# A nanobody against an ORF6C domain-containing protein

The starting design is a 120-residue nanobody that lays its CDR3 loop along a strand of its target, an ORF6C domain-containing protein from Bacillales, while CDR1 and CDR2 reach a nearby helix. All structures and binding outcomes here are computed predictions, not measurements.

Target sequence: MNTLKVISHEGQFVTESRDVAEMVDQQHKELLRTIRGYTGILTSAGLRSSDFFIPYTYQDAKKEIRPSFLLSRRGCDMVANKMIGQKGVLFTAAYVTRFEEMEKALNAPKLLSPSEQLKASMRLSLETSGDVEVLKGDVAELKEKVENQITLDHGEQRRLQRGIASRVYEVEKDVEIRKRLFSELHREIKDRFAVTSYKDVKRQDLQSAIRYVEAWIPKQK

Starting nanobody: QVQLVESGGGLVQAGGSLRLSCAASGFISSDDWLAWFRRAPGKEREFVAYIVISNGTIEYTDSVKGRFTISRDHAKNTVSLQMNSLRPEDTAVYYCAKLHDDESSGGTYWGQGTRVTVSA

Here is the predicted structure of the unmutated complex.
């Protein structure tokens, strides 16, 4: 497990001090003490310590809030510079690789000759066109799957509930008969849409369910 | 043992300002962090700002950056949160906290909270 978690924090790529401590097999409290020493030195030298280490927090297993740091690449370099042996090499390889991957994902500007710029633009255009077609296909497939699997949200459930109530009240004035009609209509919805509760009706079926309810006629009076 | 007592909460209109204060009693070491957290109705407690005792480093959550300022008065052993340009979403109970980095010793100390309500 050499993959270091790197995230974006306020426009800066960072990794959390607990992840660093785990990777280098060091107690987190000892790493925190080391980092505080570095931030003190940086501040005394008139440097901005937040370019290296940003104070942060986490919740431990006992639910206590504990301090941590977010380390930038510069912060990782500073910590790694004090390590020797295999752990230092592996930590350095891990964070350099991850930070480079994240930076490349942002498509950072690159100084290229005019010929290189033209080739890169042409390749990107071809790749983008192909990627767009694949993405269009993937989006269509996902949209269909989502529509087929998503059930009603709270607002949609209330809309169907109101429709059921409105229809039963429209067709019957007697309170005792209404109780039976509510049970009958709910059962018919569950049967027609193959669900165990009206709340499990799929979103794609909402309009069909509403139309069924609006046109519903009780079998018995 | 450490005791933290917040003050300065209240009702204020959007765009207004409040200054929260937290009086700390008891021992505060260089390994400690002084912080403000808040809990909005129906939400979990969230980080707002902190100051690291050993070197004075300050950080804020994104939603308050540029509007809130944390400060510490060593002589009075207080930490303050100046809240400007308040918004309805800043409505919460605000807690002062002292954090310690060693999980095997001492826990986090919390004040009882001071209520801030920002009306539209």
């Amino acid at each position: 497990m050499n993959t270091l978690k790197v995230i974006s924090h306020e426009g800066q790529f960072v990794t959390e001090s607990r992840d660093v401590a785990e990777m280098v097999d060091q107690q987190h409290k000892e790493l925190l003490r080391t980092i505080r020493g570095y931030t003190g030195i940086l501040t005394s030298a008139g440097l901005r310590s937040s370019d290296f280490f940003i104070p942060y927090t986490y919740q431990d297993a006992k639910k206590e809030i504990r301090p941590s740091f977010l380390l930038s690449r510069r912060g990782c370099d500073m910590v790694a510079n004090k390590m020797i042996g295999q752990k230092g090499v592996l930590f350095t390889a891990a964070y350099v690789t991850r930070f480079e991957e994240m930076e490349k994902a942002l498509n950072a500007p690159k100084l290229l000759s005019p010929s290189e710029q033209l080739k890169a633009s042409m390749r990107l255009s071809l790749e983008t066109s192909g990627d767009v077609e694949v993405l269009k296909g993937d989006v269509a497939e996902l949209k269909e799957k989502v529509e087929n699997q998503i059930t009603l949200d709270h607002g949609e459930q209330r809309r169907l509930q109101r429709g059921i109530a409105s229809r039963v009240y429209e067709v019957e004035k007697d309170v005792e008969i209404r109780k039976r009609l509510f049970s009958e209509l709910h059962r018919e919805i569950k049967d027609r849409f193959a669900v165990t509760s009206y709340k499990d009706v799929k979103r794609q079926d909402l309009q069909s369910a509403i139309r069924y309810v609006e046109a519903w006629i009780p079998k018995q009076k | 043992q450490v005791q933290l007592v917040e003050s300065g909460g209240g009702l204020v209109q959007a765009g207004g300002s409040l200054r929260l204060s937290c009086a700390a009693s008891g021992f505060i070491s260089s390994d400690d962090w002084l912080a403000w957290f808040r809990r909005a109705p129906g939400k979990e407690r969230e980080f707002v700002a902190y100051i690291v005792i050993s070197n004075g480093t300050i950080e804020y959550t994104d939603s308050v950056k540029g509007r809130f300022t944390i400060s510490r008065d060593h002589a009075k052993n207080t930490v303050s949160l100046q809240m400007n340009s308040l918004r309805p979403e800043d409505t919460a109970v605000y807690y002062c906290a002292k954090l310690h980095d060693d999980e095997s010793s001492g826990g986090t100390y919390w004040g009882q909270g001071t209520r801030v309500t920002v009306s539209a």

Numbering is sequential along each chain, without an antibody scheme. The binder's H100, D102 and G106 make backbone hydrogen bonds to target R66, while its W33, L99 and W110 cover a hydrophobic patch of target I65, P67 and F69. Binder D31, D101 and D102 form salt bridges with the target helix's K29, R33 and R36.

Each candidate makes replacements in the working design, meaning the best nanobody so far.

## CDR3 along the target strand

What does L99K do? It is predicted to bind worse. The binder's leucine rests against target I65 and P67, and with lysine there is no reliable pose. A charge is probably unwelcome on that greasy patch, and leucine stays.

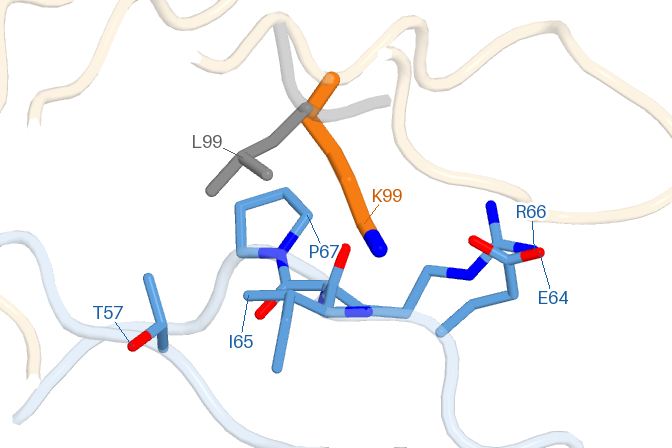
L99K overlaid on the earlier pose near target I65 and P67, with the old side chain gray, the new one orange and target residues blue. Each close-up shows one of several predicted models, with close polar atoms joined by dashes; the text goes by what most predictions agree on, which may be fewer bonds.

How about G106W together with G107K? Predicted binding is worse, and neither is kept. Binder G106 had a backbone hydrogen bond to target R66, while G107 only grazed target E64 and R66. The candidate cannot be placed confidently, and the pair alone doesn't show which replacement is responsible.

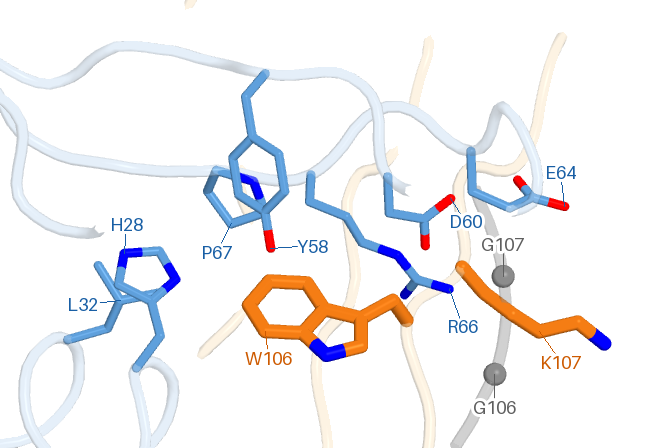
G106W and G107K overlaid on the earlier pose, with target Y58, D60, E64 and R66.

And G106W alone? It too is predicted to bind worse, again without a dependable pose. Tryptophan is therefore enough to do harm, perhaps because its large ring cannot fit where the loop approaches target R66. The starting design stands.

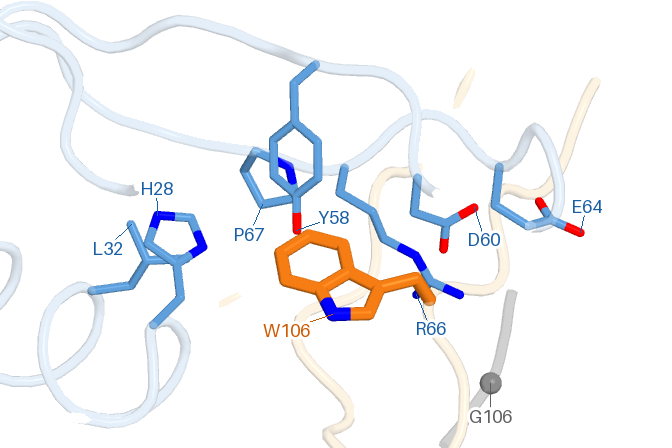
G106W overlaid on the earlier pose, with target Y58, D60, E64 and R66.

## The edges of CDR2 and CDR3

What happens with two serines, T57S and G107S? This candidate is predicted to bind better and becomes the working design. In CDR2, T57 had no consistent contact, and S57 just brushes target T39 and G40. In CDR3, S107 skims target E64 and R66 as glycine did. Such faint contacts don't explain the gain, and neither serine can take sole credit.

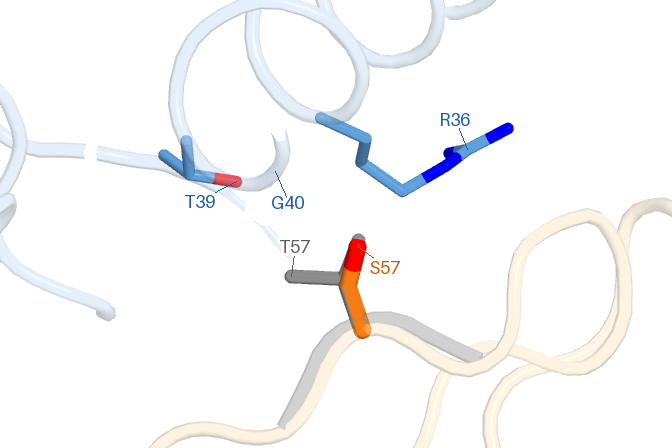
T57S beside target R36, T39 and G40, with the old binder overlaid on the new pose.

Does G106P suit the loop? The prediction is worse binding, so glycine stays. Proline preserves the backbone hydrogen bond to target R66, and binder D102 regains its own, so the contacts don't account for the result.

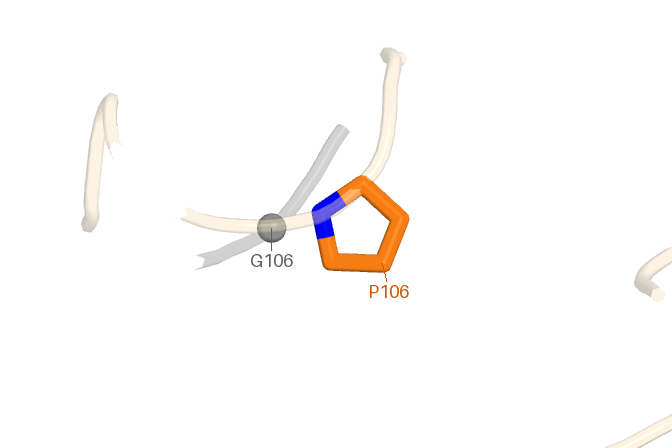
G106P, with no target residue near enough to draw.

## CDR1 against the helix

What comes of W33Y? It is predicted to bind better and is carried forward. The binder's tryptophan lay against target R36, P67 and F69. Tyrosine still touches P67 and hydrogen-bonds to R36, so a ring with a polar tip may suit this border between hydrophobic and charged surface.

The pose also shifts, which may contribute. Binder E59 gains a hydrogen bond to target T39, binder T108 gains one to target E64, and binder Y50 leaves target P55.

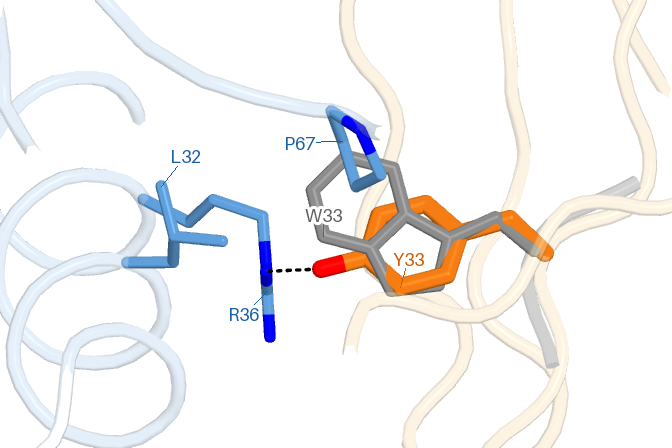
W33Y with target L32, R36 and P67, the old binder overlaid on the new pose.

## CDR3 from position 103 to 108

How does E103F fare? It is predicted to bind far worse and is dropped. The binder's glutamate hydrogen-bonds to target Y58 and sits against both Y58 and D60, despite sharing D60's negative charge. Phenylalanine removes that repulsion but only grazes target D60, K62 and R66. Losing the hold on Y58 seems to outweigh any relief, even with binder Y33 now leaning on target R36.

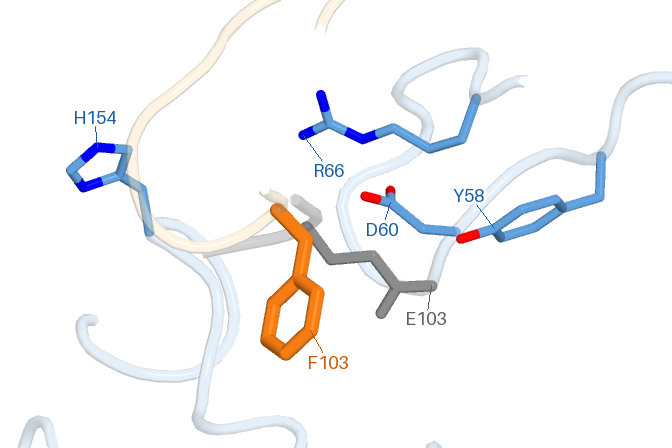
E103F with target Y58, D60, R66 and H154.

What does G106P do now that Y33 is in place? Predicted binding is about the same, and glycine remains. Proline loses the backbone bond to target R66, and binder T108 loses packing and a hydrogen bond with target E64. New contacts may compensate: binder S107 bonds to E64, and binder E59 settles against target T39. The same replacement can evidently fare differently in another background.

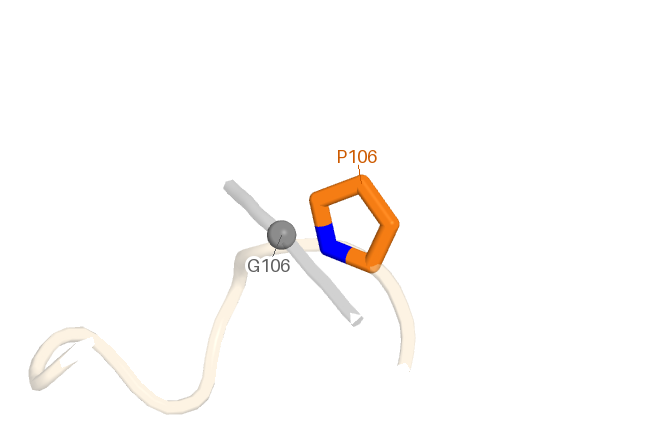
G106P with the old binder overlaid on the new pose and no target residue within drawing range.

What about the smaller side chains of E103D and T108S? Together they are predicted to bind worse, and both are set aside. Binder D103 stays near the like charge of target D60 but no longer reaches Y58. Binder S108 keeps both hydrogen bonds to target E64, yet loses its packing there and its bond to the backbone of target I65. Binder L99 also slips off target P67. Either replacement could be responsible.

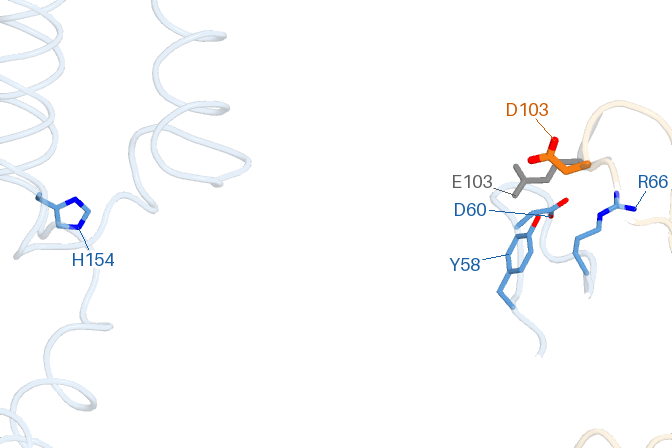
E103D with target Y58, D60, R66 and H154.

How does T108K do? It is predicted to bind far worse, so threonine stays. Lysine lies against target I65 and keeps the bond to its backbone, but loses every contact with target E64, despite their opposite charges. Binder L99 loses target P67, and binder G106 its bond to target R66. Threonine's short, branched side chain probably helps seat the whole loop.

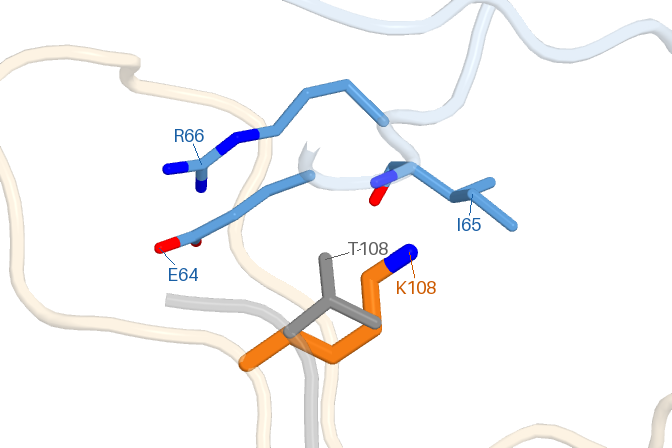
T108K with target E64, I65 and R66.

Does S107T make a difference? Predicted binding is essentially unchanged, and serine is retained. Threonine rests against target E64, which serine only brushed, and binder E59 adds packing with target T39. Extra contact need not bring an advantage.

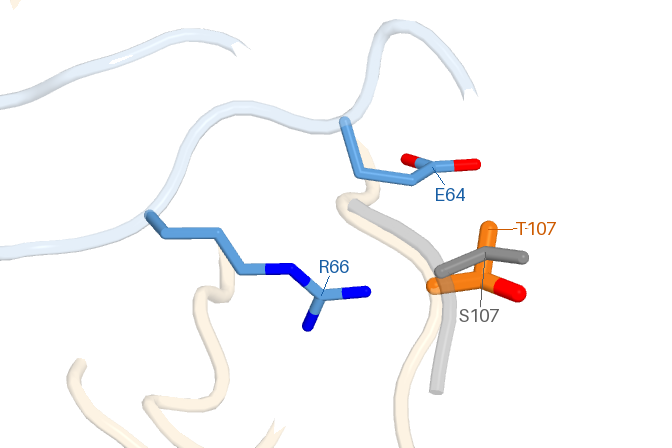
S107T with target E64 and R66.

## CDR2 beside the helix

What if S57T restores the original residue? The candidate is predicted to bind about as well, so S57 stays. Threonine makes fuller contact with target R36, while binder T108 loses packing and a hydrogen bond with target E64. In this background, position 57 appears to accept either small hydroxyl side chain.

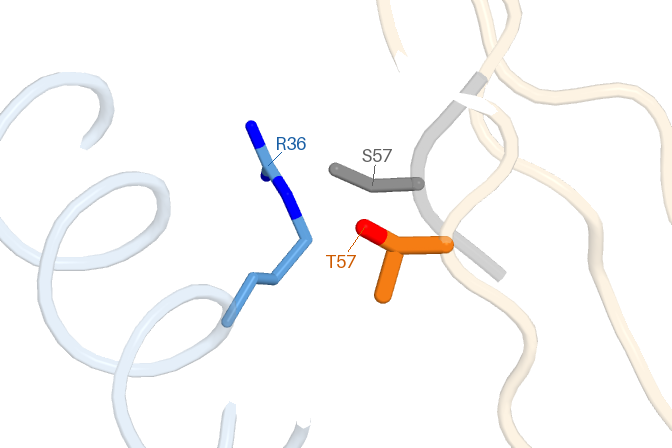
S57T beside target R36.

What does N55D bring? It is predicted to bind better and joins the working design. Binder N55, bonded to target T39 at the start, has no stable partner by this stage. Aspartate forms a salt bridge with target R36, and binder S57 closes against the same arginine. Since the old and new side chains are similar in size, charge is the likely reason.

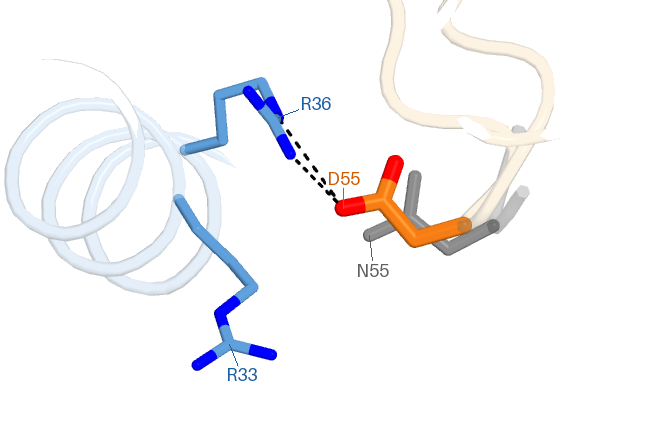
N55D with target R33 and R36, the old binder overlaid on the new pose.

## CDR3 at position 100

Does H100T change anything? Predicted binding stays level, and histidine is kept. Both residues make the backbone hydrogen bond to target R66, which may be why the side chain matters little. Binder D101 picks up contact with target L32, to no evident benefit.

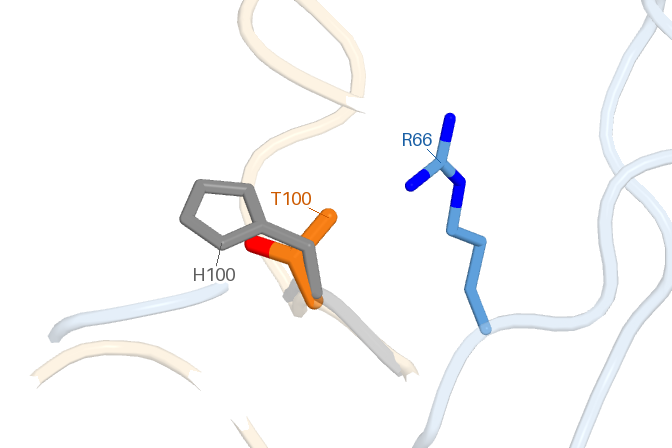
H100T beside target R66.

## The whole interface

The best design carries W33Y, N55D, T57S and G107S, and is predicted to bind far better than the start, with a confidently modelled interface.

Final nanobody: QVQLVESGGGLVQAGGSLRLSCAASGFISSDDYLAWFRRAPGKEREFVAYIVISDGSIEYTDSVKGRFTISRDHAKNTVSLQMNSLRPEDTAVYYCAKLHDDESSGSTYWGQGTRVTVSA

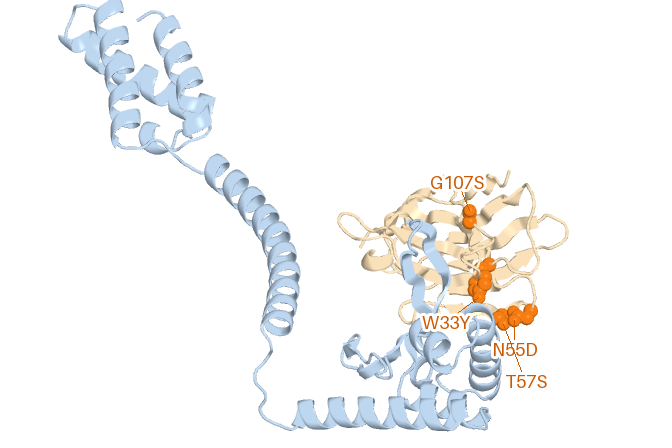
The final complex, with the target pale blue, the binder pale orange and side chains that differ from the start as orange spheres.

The predictions favor a CDR3 held along target E64 to P67 by backbone hydrogen bonds, with hydrophobic binder residues L99 and W110 covering target P67 and I65. They favor glutamate at binder position 103, long enough to reach target Y58, and threonine at 108, bonding to target E64 and I65. At the helix, they prefer tyrosine at binder position 33 and aspartate at 55, both engaging target R36, while binder D102 pairs with target K29.

Binder positions 57 and 107 accept serine or threonine, and 100 accepts histidine or threonine. Glycine is the safest choice at 106, where proline is neutral at best. The modelled outcomes argue against lysine at 99 or 108, tryptophan at 106, phenylalanine at 103, and shrinking 103 and 108 together.